# Fitting a small helical binder to a Fic/DOC protein

A phenylalanine sits on a helix near the start of our target, a Fic/DOC family protein from an unclassified Methanothrix. Its ring borders a hydrophobic patch fringed with glutamates and arginines. We follow an 88-residue minibinder against this site, making each step's mutations on the best design so far, the current lead. All structures and outcomes here are computed, not measured.

Target sequence: MEKLTEEKVTQIHDFLIAEMGGNPGIRDRATLYFLVEAINHEKDLFRKAAYALFLADRHPFWDGQKRTAFALADFILRENSYRFNRDDRTEIMRVIIRIAEYRCPEGEVIDAIAEWIKKKALMLE

Starting binder: SKEEVRSQMRLFLHLLRFLYFMFPDISAERFREIILRDGERMANLFSDESDSEELSRFRKKVRRMADSPDDEEAFWDSDDDLDFFDDD

Here is the predicted structure of the unmutated complex.
């Protein structure tokens, strides 16, 4: 799998802002950098996708954190022959909102989120 | 570079697909309109950095996505990408 970059995450974010609204821009470059590095160092696919959802908690952009988190996790899955089911979109957004609002220590919840993602992911044929 | 342009084309196709995924009430007709409009806008942005064959393949993928929005495999199929470099 190709290494994730800050530029690619920013491209995802900027696209979603342009199409769905919100204030553009990076709020905290260091936060964005550390998120990308954490995702790249994780070897398990579903843990990588779980860390991508924590973009919603880390808040590297001014707006669009939850949308970007969702799109990034889905992009990671699709690059590895998986995808989210469109029928689960509301449940997935609910999980992302909880990540953004409840500040759970990621070390305590990351494996549970990864297991949940694994149950929701569909293999691409 | 050509590799960077292809990577951006793939990312853009993914993001167009993701819009369909995110809009709970979007009709196939409205999705088609958005995809064709946004796809052509992006094709124009790629025109300076891509050859005509890559651009033609991009437009074909956009049109296929617009015509078959539920076909999840259409834009991650790397074999189709390789076949399209061998122009008929």
């Amino acid at each position: 799998m190709e290494k994730l970059t800050e530029e690619k995450v920013t491209q995802i974010h900027d696209f979603l802002i342009a199409e769905m609204g919100g204030n553009p821009g990076i709020r905290d470059r260091a936060t964005l950098y550390f998120l990308v590095e954490a995702i790249n160092h994780e070897k398990d696919l579903f843990r990588k996708a779980a860390y991508a959802l924590f973009l919603a908690d880390r808040h590297p952009f001014w707006d669009g954190q939850k949308r970007t988190a969702f799109a990034l996790a889905d992009f990671i899955l699709r690059e590895n022959s998986y995808r989210f089911n469109r029928d689960d979109r509301t449940e997935i957004m609910r999980v992302i909102i909880r990540i953004a609002e409840y500040r759970c220590p990621e070390g305590e919840v990351i494996d549970a989120i990864a297991e949940w993602i694994k149950k929701k992911a569909l293999m691409l044929e | 570079s050509k590799e960077e342009v292809r990577s951006q084309m793939r990312l853009f196709l993914h993001l167009l697909r993701f819009l369909y995924f995110m809009f709970p009430d979007i009709s196939a007709e409205r999705f088609r309109e958005i995809i064709l409009r946004d796809g052509e806008r992006m094709a124009n942005l790629f025109s300076d950095e891509s050859d005509s064959e890559e651009l033609s393949r991009f437009r074909k993928k956009v049109r296929r996505m617009a015509d078959s929005p539920d076909d999840e495999e259409a834009f991650w199929d790397s074999d189709d990408d390789l076949d399209f470099f061998d122009d008929d």

The binder's first helix lays L11, L15, F18, L19 and M22 across the patch, which includes target I12, F15, L16, M20, F70 and F75. Mutations always refer to the binder.

## Step 1: R10->H and W76->Q

Binder R10 forms a salt bridge with target E79, and loop residue W76 rests against target R78 and L124. When R10->H and W76->Q are introduced, predicted binding holds about steady, and the starting design remains the lead.

Neither replacement keeps a stable contact. New contacts may compensate: binder H14 hydrogen-bonds to the backbone of target A71, and binder R17 leans on target R78.

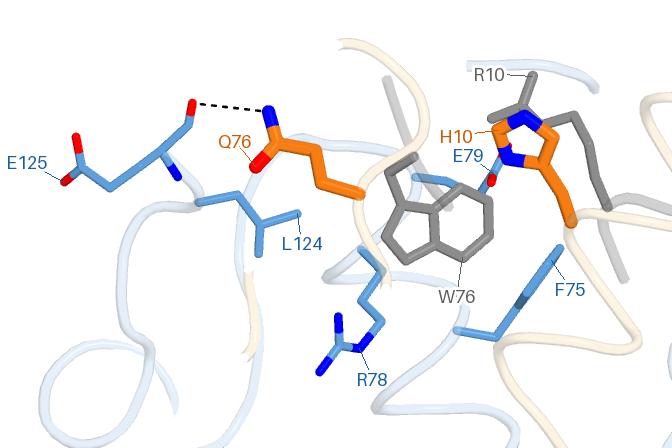
W76->Q and R10->H, with old side chains in gray, new ones in orange, and target F75, R78, E79, L124 and E125 in blue. Only one of the repeated predictions is pictured each time, with dashes for its possible hydrogen bonds; a bond that most other predictions lack is treated as absent in the text.

## Step 2: I34->V and A74->E

Neither I34, in the binder's second helix, nor A74, in a loop, has a steady target partner. The I34->V, A74->E variant is a keeper, predicted to bind better.

V34 grazes target E19, and E74 grazes target L124 and E125. Binder S7 and H14 gain hydrogen bonds to target E2 and the A71 backbone, respectively. The benefit may be indirect, and neither mutation can claim it alone.

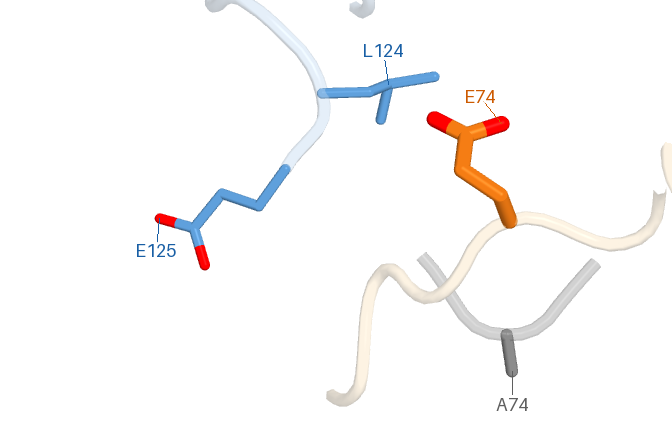
A74->E near target L124 and E125, with the old binder laid onto the new pose.

## Step 3: M22->L and D38->V

Binder M22 nestles against target M20 and F70, while binder D38 sits near the like charge of target E19. Compared with the current lead, the binder carrying M22->L and D38->V shows a loss of predicted affinity and is dropped.

The variant has no reliable placement, so there are no contacts to read. Removing a repulsion ought to help, but losing methionine's reach or putting valine in a helix may cost more.

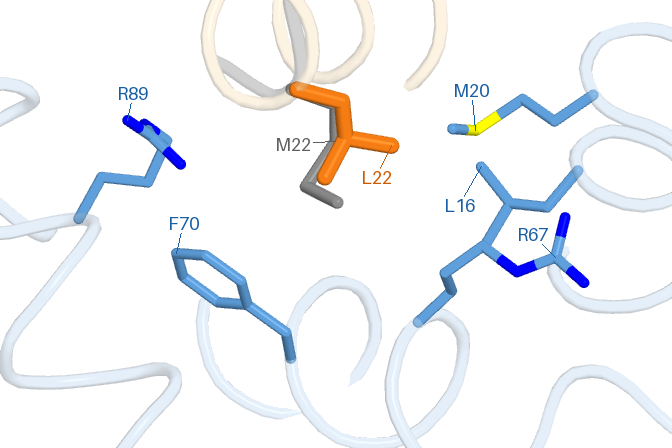
M22->L among target L16, M20, R67, F70 and R89.

## Step 4: L15->Q and F21->L

Binder L15 lies against target I12 and F15. Binder F21 touches target R86 and makes a backbone hydrogen bond to R89. When L15->Q and F21->L enter the current lead, predicted binding declines sharply, and both are discarded.

No trustworthy pose emerges. Burying a polar amide in a greasy patch is a plausible cause, though the lost ring may also matter.

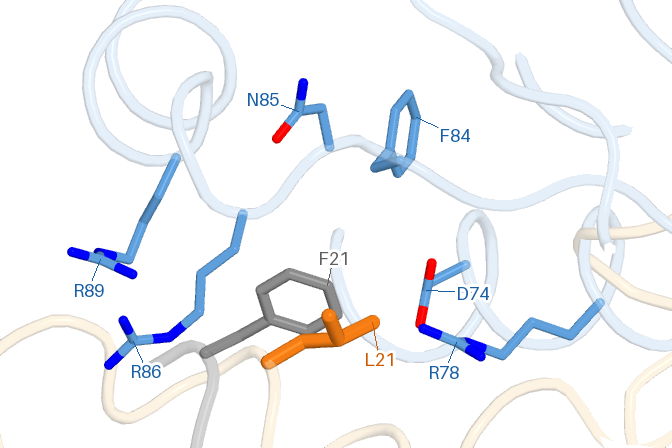
F21->L near target F84, N85, R86 and R89, with the variant laid onto the earlier design's pose.

## Step 5: Q8->A and L19->F

Binder Q8 only brushes target Q11, whereas L19 fits against target F15, E19 and M20. The Q8->A, L19->F variant is one to drop, with weaker predicted binding.

Its position on the target is uncertain. Phenylalanine may be too bulky for leucine's place, but that mutation is not tested alone.

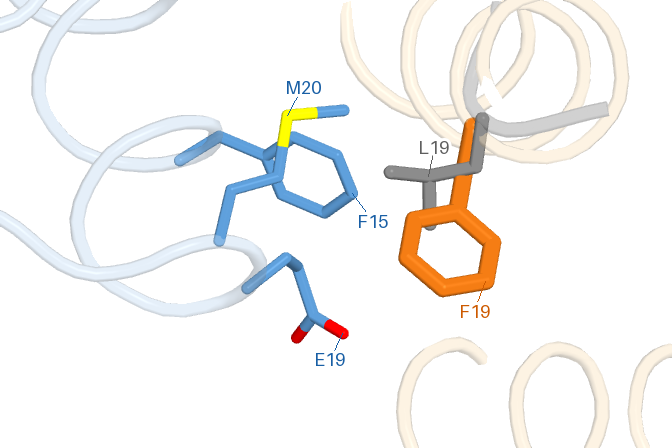
L19->F beside target F15, E19 and M20.

## Step 6: F21->I and F23->Y

Binder F21 contacts target R86 and R89, and F23, just past the first helix, rests on target M20. Relative to the current lead, the binder carrying F21->I and F23->Y gains predicted affinity, and both carry forward.

I21 sits against target F70, R86 and R89. Y23 keeps target M20 and adds a backbone hydrogen bond to R86, while binder R17 and F18 pick up target R78 and D74, respectively. Together the mutations may seat the helix more snugly.

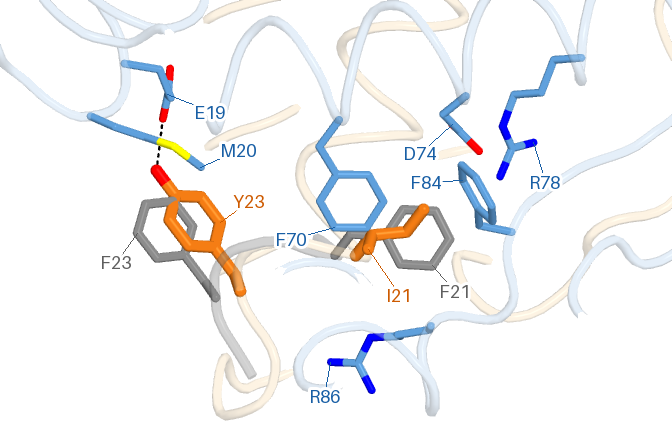
F21->I and F23->Y with target E19, M20, F70, F84 and R86.

## Step 7: M22->L and E72->D

Binder M22 touches target M20 and F70, and loop residue E72 forms salt bridges with target R78 and R83. With M22->L and E72->D introduced, modelled binding declines, so the lead stands.

D72 preserves those bridges. L22 keeps target M20 and gains a backbone hydrogen bond to R89, but loses F70. That makes the shorter, branched leucine the likelier culprit.

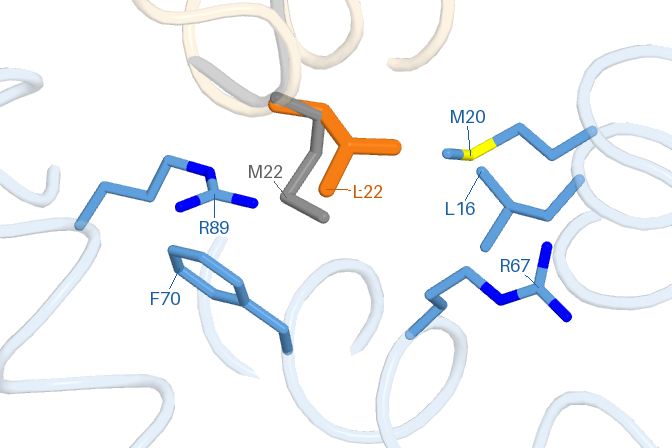
M22->L with target L16, M20, R67, F70 and R89.

## Step 8: D67->E and D86->A

D67 and D86, in the binder's third and fourth helices, make no lasting target contact. The D67->E, D86->A variant is set aside, as it is predicted to bind worse.

The replacements make no steady contact either, so the contacts do not explain this result.

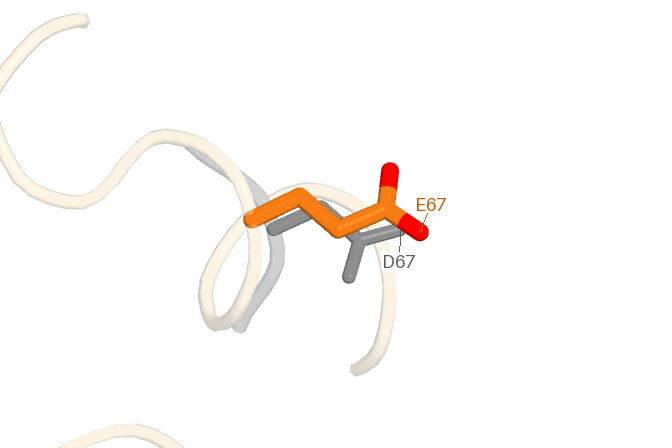
D67->E, with no target residue close enough to draw.

## Step 9: H14->Q and D77->N

Binder H14 lies against target F75 and R78 and hydrogen-bonds to E79, while binder D77 has no regular partner. Against the current lead, the binder carrying H14->Q and D77->N loses predicted affinity and is not kept.

Q14 retains histidine's partners, and N77 skims target E125. However, binder R17 leaves target R78, and binder E72 loses its bridge to target R83. Perhaps the histidine ring supports its surroundings better than a flexible amide.

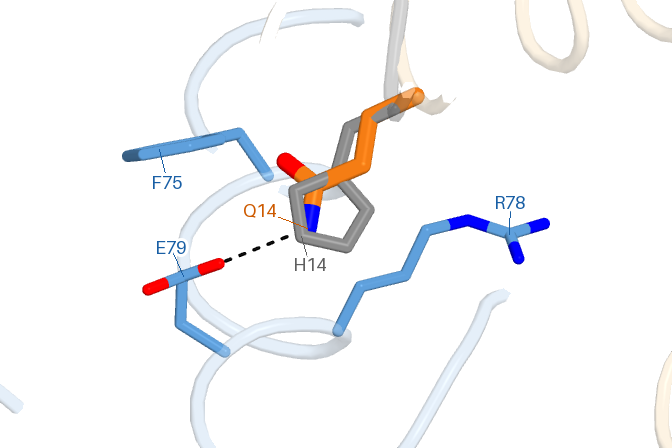
H14->Q beside target F75, R78 and E79.

## Step 10: L15->F

Binder L15 sits midway along the first helix, against target I12 and F15. When L15->F alone is introduced, predicted binding falls steeply, and leucine stays.

The variant cannot be placed with confidence. Along with step 4, this suggests a site that needs both hydrophobicity and the right size, with glutamine too polar and phenylalanine too large.

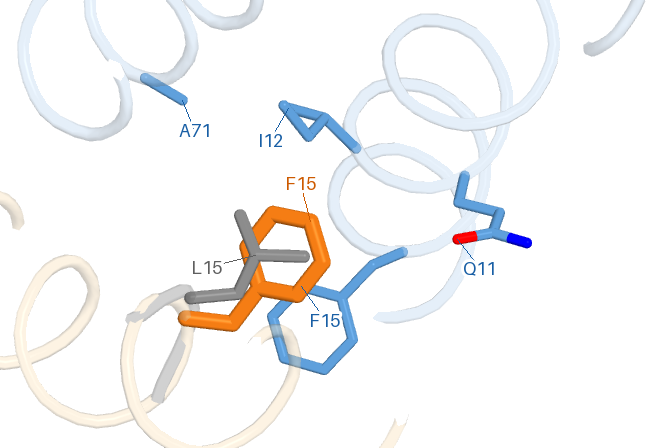
L15->F among target Q11, I12, F15 and A71.

## Step 11: M22->L and R64->E

Binder M22 contacts target M20 and F70, while R64, in the binder's third helix, has no steady target contact. The M22->L, R64->E variant is a clear drop, predicted to bind far worse.

There is no dependable pose. Every variant with L22 has now lost ground, which points toward methionine, although each carries another mutation. Here the charge reversal could also unsettle the binder's acidic final stretch.

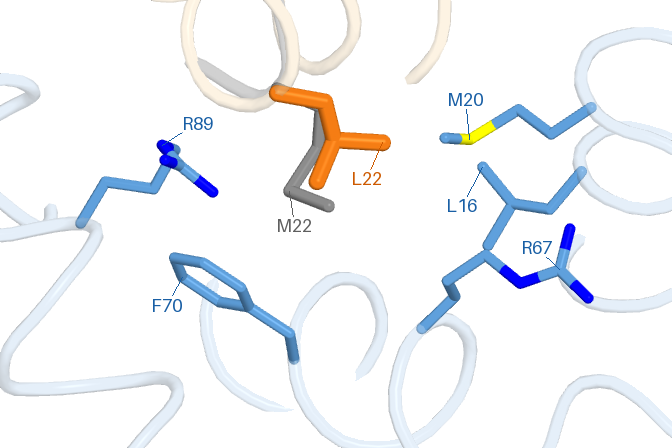
M22->L near target L16, M20, R67, F70 and R89.

## Step 12: H14->Q and I21->F

Binder H14 engages target F75, R78 and E79, and I21 meets target F70, R86 and R89. Compared with the current lead, the binder carrying H14->Q and I21->F shows lower computed affinity and is left behind.

Q14 keeps target F75 and E79 but loses R78. F21 touches target F70, F84 and R86, with a backbone hydrogen bond to R89. Binder F18 loses target D74, and binder E72 its bridge to target R78. The resemblance to step 9 casts suspicion on Q14, without isolating it.

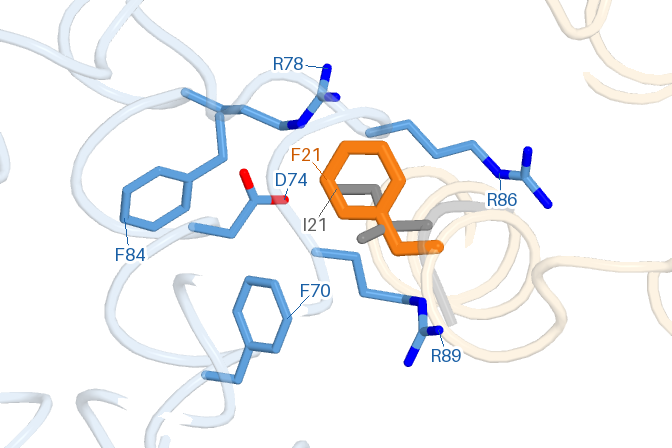
I21->F with target F70, D74, R78, F84, R86 and R89.

## Step 13: S7->A and L11->T

Binder S7 hydrogen-bonds to target K8, and L11 tucks among target K8, Q11, I12 and F75. Once S7->A and L11->T are introduced, predicted binding weakens, and neither is retained.

A7 only grazes target K8. T11 hydrogen-bonds to that lysine and touches target F75, but gives up Q11 and I12. Small, polar threonine probably underfills the space.

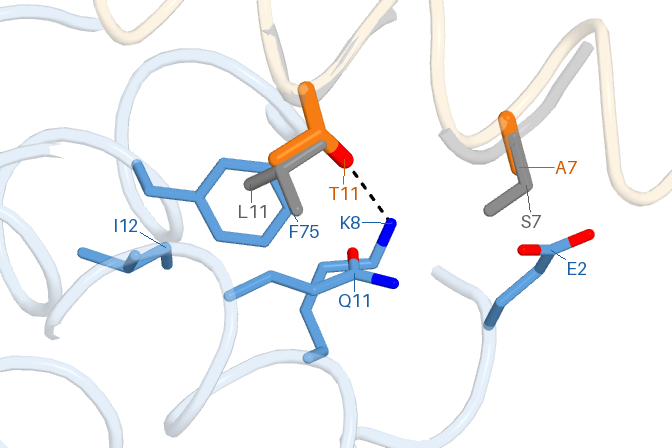
L11->T and S7->A near target E2, K8, Q11, I12 and F75.

## Step 14: P24->V and R41->V

Binder P24 makes a backbone hydrogen bond to target R86 and rests on R89, while binder R41 scarcely reaches target E19. The P24->V, R41->V variant brings no real gain or loss in predicted binding, so the lead is unchanged.

V24 reproduces proline's contacts, suggesting the ring is dispensable. V41 has no stable partner, and binder Q8 gains a hydrogen bond to target Q11.

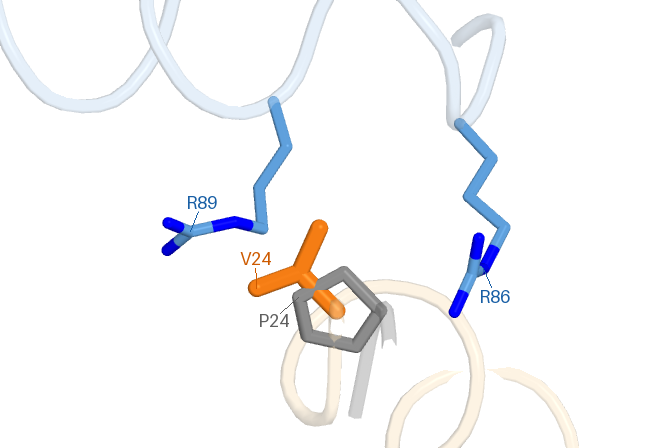
P24->V beside target R86 and R89.

## Step 15: Y20->I

Binder Y20 lies along target R86 and makes a backbone hydrogen bond to it. In comparison to the current lead, the binder carrying Y20->I gains predicted affinity and takes over.

I20 has no steady contact, but the pose shifts. Binder H14 hydrogen-bonds to target D74, L19 meets target M20, and M22 meets target R86. Binder R10 loses its bridge to target E79, H14 leaves target F75, and R17 escapes the like charge of target R78. The gain seems to come from reseating the helix.

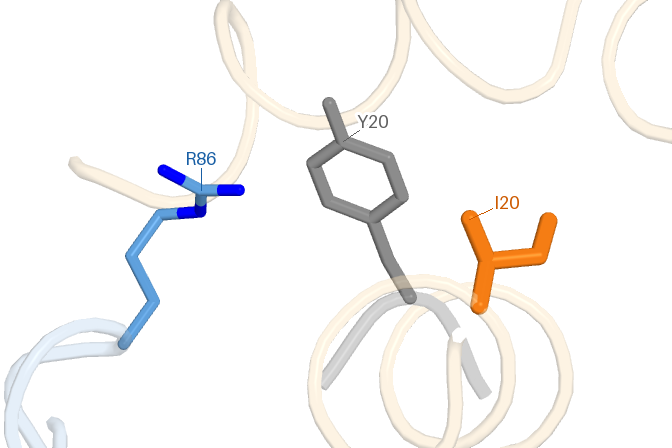
Y20->I next to target R86.

## Step 16: I21->F and E72->D

In the shifted pose, binder I21 touches only target R86, and binder E72 has no steady partner. When I21->F and E72->D are introduced, predicted binding improves, giving a new lead.

The pose moves again. F21 settles among target F70, F84, N85, R86 and R89, with a backbone hydrogen bond to R89, and D72 forms a salt bridge with target R83. Both mutations appeared earlier in losing variants, so their former companions, or the arrival of I20, may account for the difference.

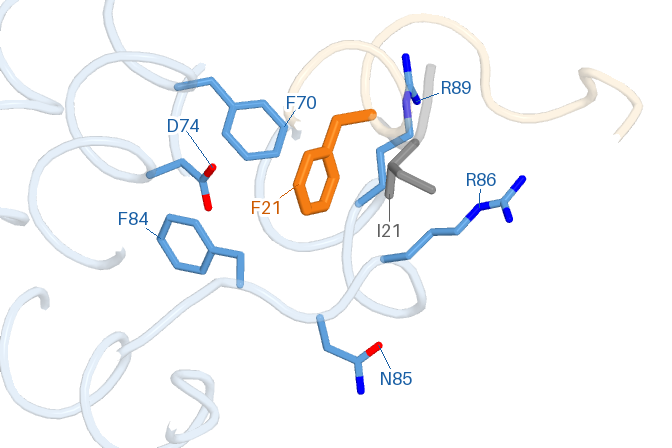
I21->F among target F70, D74, F84, N85, R86 and R89.

## Step 17: D72->P and E74->D

Binder D72 pairs with target R83, while binder E74 hydrogen-bonds to target S81 and leans on L124. The D72->P, E74->D variant is dropped, with far weaker predicted binding.

Neither new residue holds the target, and contacts rearrange elsewhere. Proline removes a charge and constrains the backbone, while aspartate shortens the reach, so either could detach the loop.

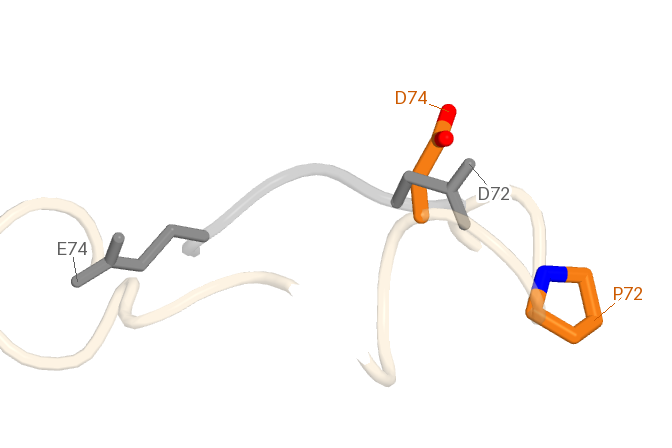
D72->P and E74->D, with the old binder laid onto the new pose and no target residue close enough to draw.

## What this target wants

The best design comes from step 16. It carries Y20->I, F23->Y, I34->V, E72->D and A74->E, with F21 restored. Its modelled interface is confident, and its predicted binding is far better than at the start.

Final binder: SKEEVRSQMRLFLHLLRFLIFMYPDISAERFREVILRDGERMANLFSDESDSEELSRFRKKVRRMADSPDDDEEFWDSDDDLDFFDDD

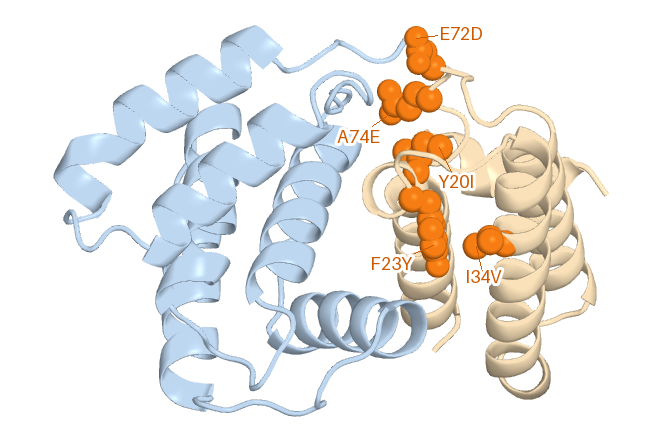
The final complex, with the target in pale blue, the binder in pale orange, and side chains that differ from the start as orange spheres.

The predictions favor a helix with a closely fitted hydrophobic face: binder L11 and L15 around target I12, L19 on target F15, and the never-mutated F18 and flexible M22 against target F70. Binder position 21 accepts isoleucine or phenylalanine depending on context, and position 20 does better with isoleucine than tyrosine.

At the rim, they favor polar partners: binder S7 by target K8, H14 by target R78 and E79, and an acidic loop whose D72 and E74 reach target R83 and S81.

The clearest thing to avoid is an aromatic ring at binder position 15. Paired mutations also argue, less directly, against polar residues at 11 or 15, glutamine at 14, extra bulk at 19, leucine at 22, and proline at 72 combined with a shorter acid at 74.